Interviewer: The target is a MoaD/ThiS family protein from an Aerophobetes bacterium: MPEVLVKFYAGLKEKIGKSEVAVKANNPKEAIDALKYKLGDNFSRWVLGKDGLIKDHYVFLVNEQIVNKENLNTKKLKEGDILHIFPPIAGG

The starting antibody Fv, numbered sequentially along each chain, is: VH: QVQLLQSGAELVRPGASVTLSCKASGYTFSEYIIHWVKQTPVRGLDWIGAFDLELDDAASNQKVKGRAILTADKSSSTAYMELRSLTSEDSAVYYCTRDEGGGRMDVWGTGTTVTVSS VL: DVLMTQTPLSLPVSLGGQASISCRSSQSHLGPVNPKFLEWYLQKPGQSPKLLIYKVSNRFSGVPDRFSGSGSGTDFTLKISRVETEDLGVYYCFQRGIETSTFGGGTKLEIK

Computed backbone of the complex, before any changes:
Amino acid sequence: MPEVLVKFYAGLKEKIGKSEVAVKANNPKEAIDALKYKLGDNFSRWVLGKDGLIKDHYVFLVNEQIVNKENLNTKKLKEGDILHIFPPIAGG
Amino acid sequence: QVQLLQSGAELVRPGASVTLSCKASGYTFSEYIIHWVKQTPVRGLDWIGAFDLELDDAASNQKVKGRAILTADKSSSTAYMELRSLTSEDSAVYYCTRDEGGGRMDVWGTGTTVTVSS
Amino acid sequence: DVLMTQTPLSLPVSLGGQASISCRSSQSHLGPVNPKFLEWYLQKPGQSPKLLIYKVSNRFSGVPDRFSGSGSGTDFTLKISRVETEDLGVYYCFQRGIETSTFGGGTKLEIK
């Protein structure tokens, strides 16, 4: 499984307690599952909606490409990919 | 009834600062985002910035970065925008608006007119 | 940054006619754009703006079905069928970005 780096932005860094976390995953859905396991309920609270996926109003990227719910299981991750999680207000 | 009540008109001199207020009622203030939007006849609506009350974080556009300070007081359900170093180009109507984060600025204040005059 | 180009600037229309307003985002490499977060607002004279359409095509509560939004990528359209006098005012598109959000320049809908 490739190792990827997950970055949190803006106020999420403080809520999660980290600016970045490395996980192993073949696709974005597996990366979300790995983050739930590694970071626990705090990750779920601040990042996930009721469906267990990234909150609808957040932006989720692999490198520079938006990841939609339709391709979470099908987009292939590569070693060294960077996953980005942005809340609605990401300035500053 | 969900409402945003904005502070009254301001007449200020160039170089001064102004603080605009936006008092929310009828909903759980701390669960939403407050946006600030500038309006002039020439440019129309211009997004200034926003404060995410859930994450306690703010952002503003580059034109006002460093001059606009967005804050909120959860105990009074009031959002604030301080705009510093005013010029005549800051003369405008300023709106606050509520956003539930799903792309819906669904409730707007009535606006505050700021006039910067020498 | 993302620029939102809105056309036309002024749109005269007959009562009962159809209006079509275009909103186009620039292709910027400064950051990703999420086209799902495209909204339309109406500001009637002397009033605050009001939400019409969110996430490209969803009508906000209470908005008549003669308003419809469409588009993808960089090109978005608001259509108004059977224009009424209460529809007069300035229409704005709004696109959410990661760092900043941007309104289009506005389209004034007016009766011929």

Where do they meet?

Designer: The heavy chain's second binding loop faces target A10, G11, L12, K15, W46 and the tail, P87 to G91. The light chain meets target D56, H57, V59, L61 and F86. All structures and binding effects here, however plausible, are computed rather than measured.

Interviewer: Is binding worse or better with heavy D57I?

Designer: Worse, by prediction. Aspartate touches target A10 and G11 and hydrogen-bonds to the G11 backbone. Isoleucine only touches G11, probably too little to replace that polar anchor.

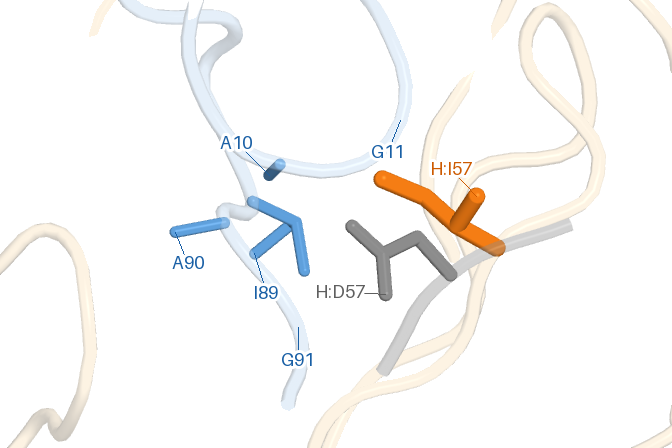
Heavy D57I near target A10 and G11, with the old side chain gray, the new one orange and target residues blue. Only one of the repeated predictions is pictured each time, with dashes for its possible hydrogen bonds; the discussion ignores those that don't recur across predictions.

Interviewer: Would you keep the heavy I33T variant or drop it?

Designer: Drop it; predicted binding suffers. Isoleucine rests against target P88 and I89, while threonine reaches only I89. A smaller, more polar side chain seems to cover this nonpolar stretch less well.

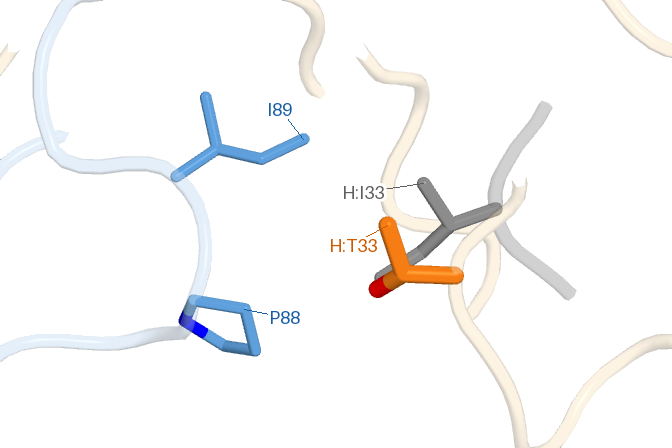
Heavy I33T beside target P88 and I89.

Interviewer: What is the expected effect of light L38F/E99F?

Designer: It is expected to enhance binding, making this the best design so far. Light 38 has no steady target contact before or after. At light 99, glutamate grazes target G91, whereas phenylalanine lies against F86 and A90. Light K36 and R96 also gain hydrogen bonds to the target backbone. The ring plausibly suits that hydrophobic patch, but neither substitution is tested alone.

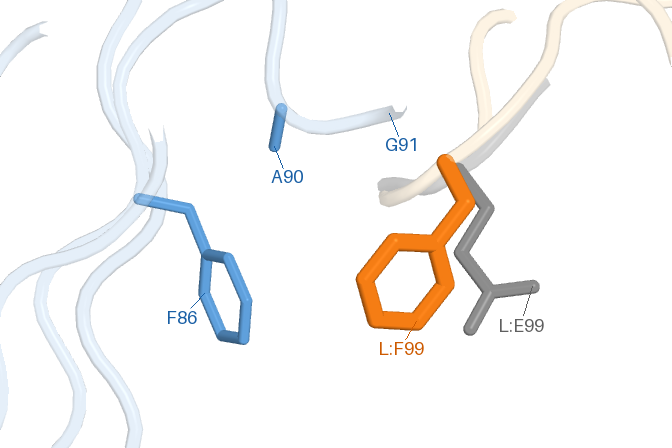
Light E99F with target F86, A90 and G91.

Interviewer: Choose one label for heavy D57Y: beneficial, detrimental or neutral.

Designer: Beneficial in the model, so it carries forward. Tyrosine gives up the hydrogen bond to target G11 but spans A10, G11, I89 and A90 and bonds to the G91 backbone. Heavy D56 gains a salt bridge to target K15, though light K36 and R96 lose their new bonds. Tyrosine apparently offers both broad contact and a polar anchor.

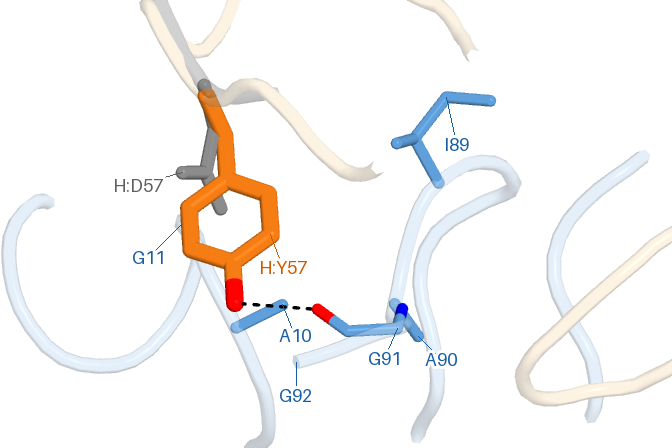
Heavy D57Y among target A10, G11, I89, A90 and G91.

Interviewer: Is heavy L55I predicted to improve on the best design so far?

Designer: No, it is a step backward. Both residues contact target G11, W46 and P87, but isoleucine trades L12 for K15. Branching nearer the backbone may keep it from the hydrophobic L12.

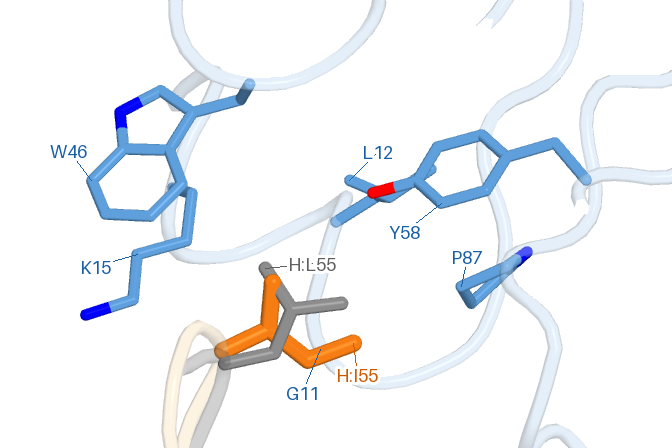
Heavy L55I near target L12, K15, W46 and P87.

Interviewer: Does light S101Y make binding worse or better?

Designer: Better, as modelled, and it joins the best design so far. Serine has no steady contact, while tyrosine leans on target I89 and hydrogen-bonds to the P88 backbone. Light K36 regains its bond to target D56, and light R96 bonds to the H57 and P87 backbones. A few contacts elsewhere lapse, but a firmer hold on the tail probably outweighs them.

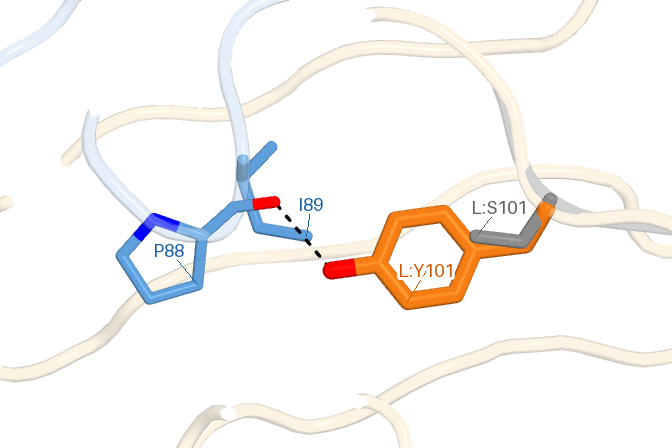
Light S101Y beside target P88 and I89.

Interviewer: Keep or drop heavy Y57V/light R96M?

Designer: Drop it; predicted binding suffers badly. Valine retains only target I89, losing A10, G11 and the G91 bond. Methionine still touches target P88 but cannot replace arginine's hydrogen bonds. Light F99 also leaves its patch. Either substitution could be responsible, or both.

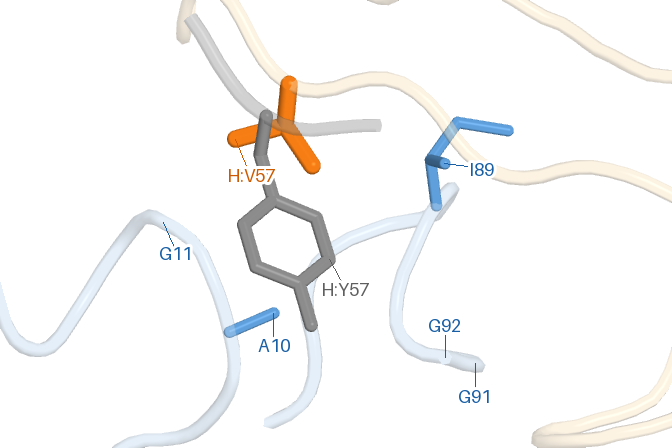
Heavy Y57V near target A10, G11, I89 and G91.

Interviewer: What effect should heavy L55W have?

Designer: It is expected to diminish binding sharply. Tryptophan keeps all of leucine's partners and adds target Y58, yet heavy D56 loses its salt bridge and heavy Y57 its hydrogen bond. The bulky ring probably displaces its neighbours in the loop.

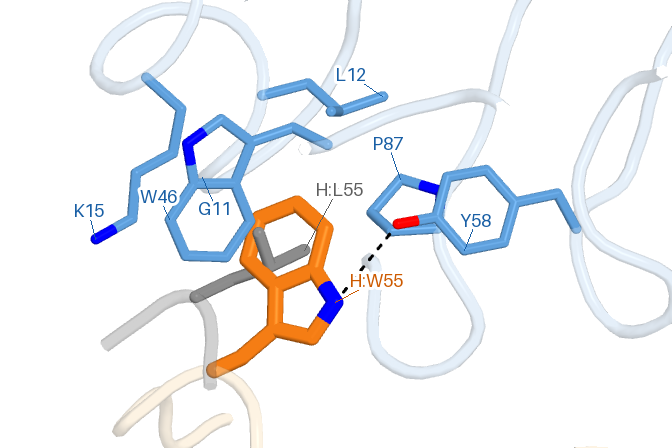
Heavy L55W among target L12, K15, W46, Y58 and P87.

Interviewer: Which label fits heavy L55W/Y57L?

Designer: Detrimental, by a large predicted margin. Tryptophan now hydrogen-bonds to target Y58, but leucine merely brushes G11, and heavy I33 and A50 both lose target I89. Shrinking the neighbouring residue does not appear to rescue the tryptophan.

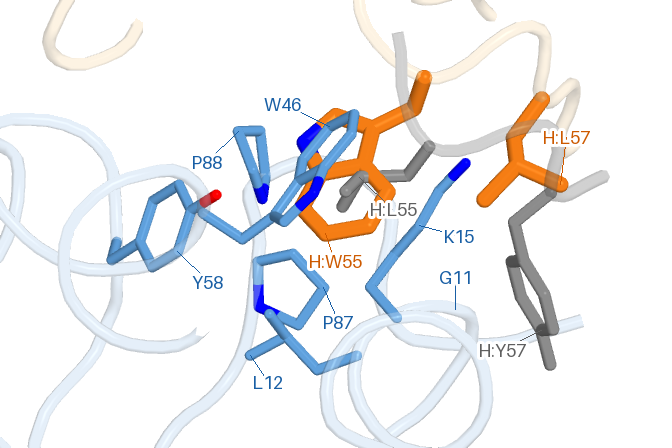
Heavy L55W/Y57L with target G11, W46, Y58 and P87.

Interviewer: Is heavy E100L a predicted improvement?

Designer: No, it is roughly equal, so glutamate stays. Either residue only skims target H57, which may be why removing the charge matters little.

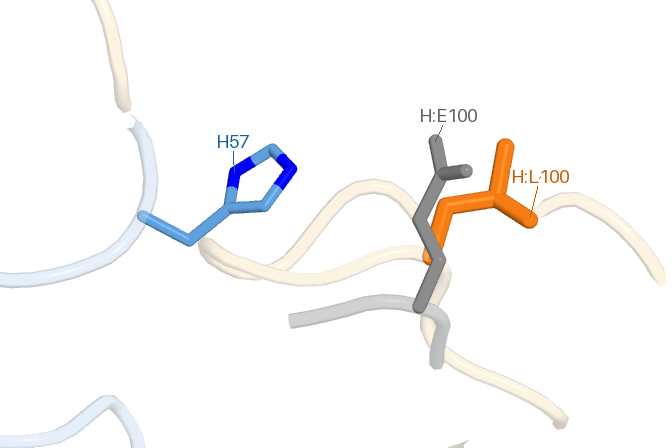
Heavy E100L near target H57.

Interviewer: Is binding worse or better with heavy I33Q/light R96V?

Designer: Much worse, the prediction says. Glutamine keeps target I89 but loses P88. Valine has no steady contact where arginine bonded to target H57 and P87. Heavy Y57 and light K36 lose their hydrogen bonds too, so the damage looks widespread and cannot be assigned to one substitution.

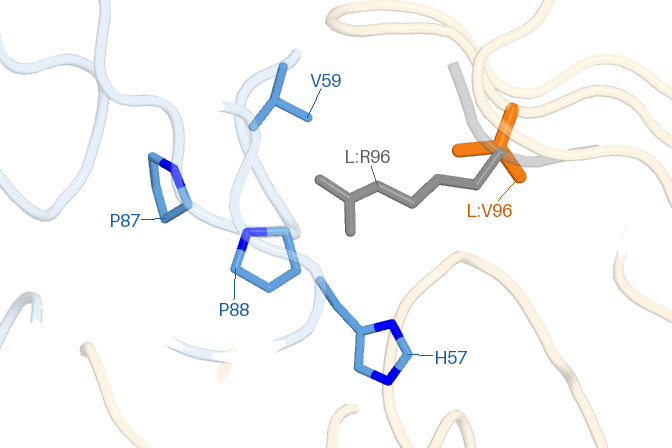
Light R96V near target H57, P87 and P88.

Interviewer: Would you keep heavy Y57L/light F99I?

Designer: No; computed binding falls steeply. Leucine holds only target G11, and isoleucine touches G91 instead of F86 and A90. Both smaller side chains seem unable to cover what the rings did, though their shares of the loss are unknown.

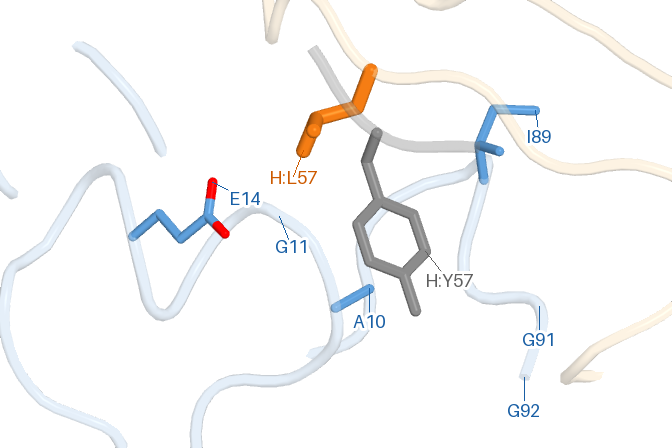
Heavy Y57L near target A10, G11, I89 and G91.

Interviewer: What do you expect from light R96N?

Designer: I expect it to diminish binding. Arginine's bonds to the target H57 and P87 backbones vanish, along with its P88 contact. Asparagine can donate hydrogen bonds but is probably too short. Taken with methionine and valine, this suggests the position needs both reach and a donor.

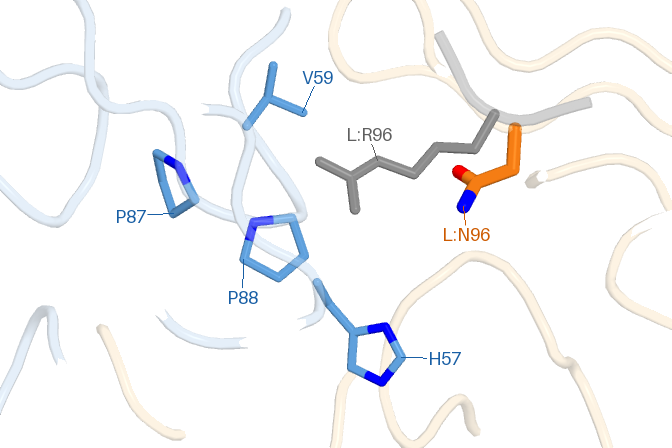
Light R96N with target H57, P87 and P88.

Interviewer: Is heavy D56E/light N34T beneficial, detrimental or neutral?

Designer: Neutral in the model, and not carried forward. Glutamate preserves the salt bridge to target K15, so either acid seems to serve. Threonine swaps a faint touch on target I66 for contact with V59, while heavy L55 loses K15.

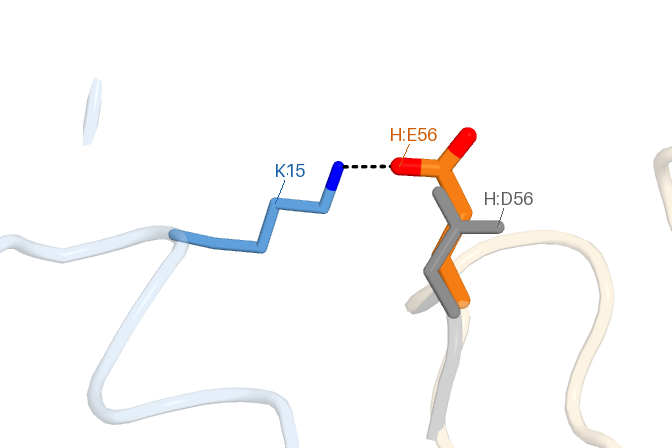
Heavy D56E beside target K15.

Interviewer: Does heavy I33P improve on the best design so far?

Designer: No, it is a predicted step backward, despite a new salt bridge between heavy E54 and target K55. Like threonine and glutamine, proline keeps target I89 and loses P88. Being nonpolar is apparently not enough without isoleucine's shape.

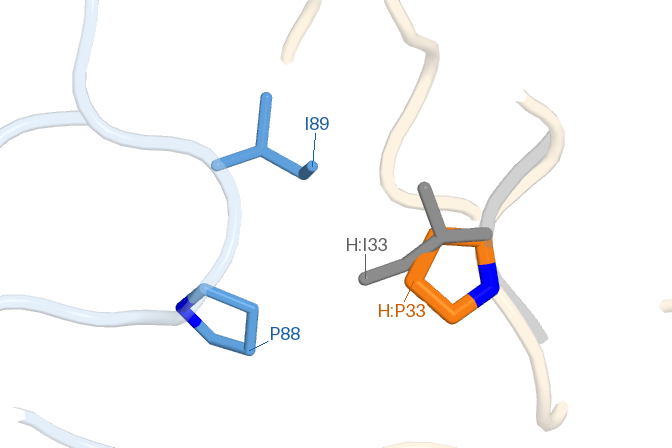
Heavy I33P beside target P88 and I89.

Interviewer: Worse or better with light L30F?

Designer: Neither; predicted binding is about the same, and leucine stays. Phenylalanine loses leucine's contact with target E64, suggesting that this contact contributes little.

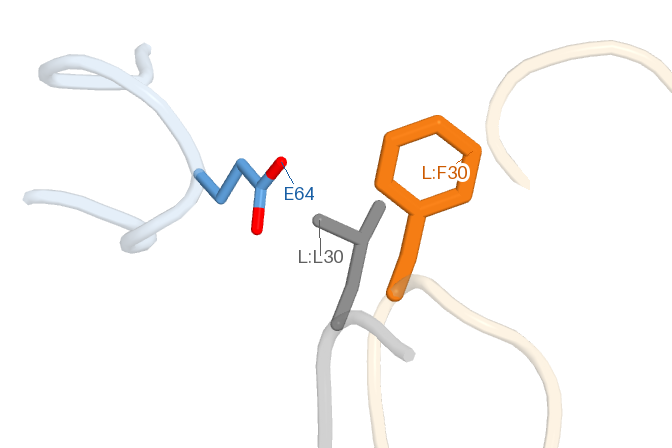
Light L30F near target E64.

Interviewer: Keep or drop heavy Y57R?

Designer: Drop it; modelled binding suffers. Arginine retains target A10 and forms a salt bridge with E14, but gives up G11, I89 and the G91 bond. Heavy D56 and light R96 and Y101 lose contacts too. The new charge pair seems a poor exchange for tyrosine's hold on the tail.

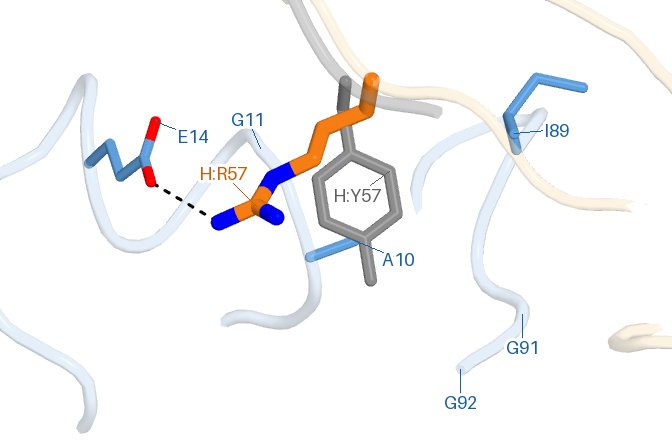
Heavy Y57R with target A10, E14, I89 and G91.

Interviewer: What is the expected effect of light L30K/F37L?

Designer: It is expected to diminish binding. Lysine loses target E64, leucine loses the ring's contacts with H57 and V59, and light K36 no longer bonds to target D56. Since losing E64 was tolerated before, I suspect light F37L, but it is never isolated.

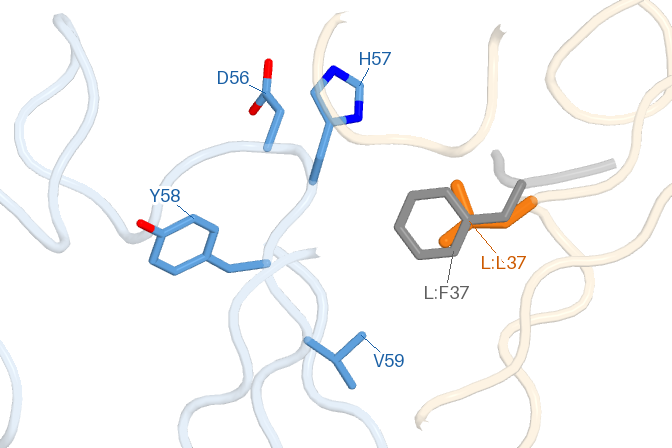
Light F37L near target D56, H57 and V59.

Interviewer: Which design is best overall?

Designer: The one combining heavy D57Y with light L38F/E99F/S101Y. It is predicted to bind far better than the start, with a confidently modelled interface: VH: QVQLLQSGAELVRPGASVTLSCKASGYTFSEYIIHWVKQTPVRGLDWIGAFDLELDYAASNQKVKGRAILTADKSSSTAYMELRSLTSEDSAVYYCTRDEGGGRMDVWGTGTTVTVSS VL: DVLMTQTPLSLPVSLGGQASISCRSSQSHLGPVNPKFFEWYLQKPGQSPKLLIYKVSNRFSGVPDRFSGSGSGTDFTLKISRVETEDLGVYYCFQRGIFTYTFGGGTKLEIK

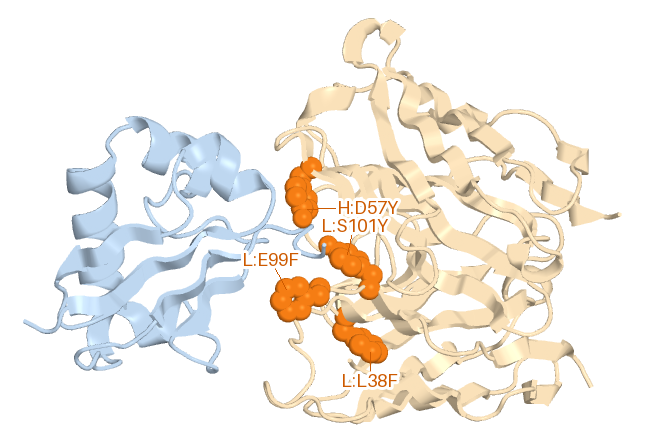
The final complex, target pale blue and binder pale orange, with side chains that differ from the start as orange spheres.

Interviewer: What does this target want from a binder?

Designer: The predictions favor enclosing its tail with nonpolar surface while hydrogen-bonding to its backbone. Tyrosines at heavy 57 and light 101 do both, and heavy I33 covers target P88 and I89. Light 96 favors arginine's long reach to the target H57 and P87 backbones. Heavy 55 favors leucine against target L12 and W46, with an acid at heavy 56 facing K15.

Phenylalanines at light 99, against target F86 and A90, and light 37, against H57 and V59, also look useful, though that evidence comes from paired substitutions. Heavy 100 and light 30 seem more forgiving.

The predictions argue against tryptophan or isoleucine at heavy 55, aliphatic residues or arginine at heavy 57, and shorter side chains at heavy 33 or light 96. Above all, they disfavor gaining a contact at the cost of those holding the tail.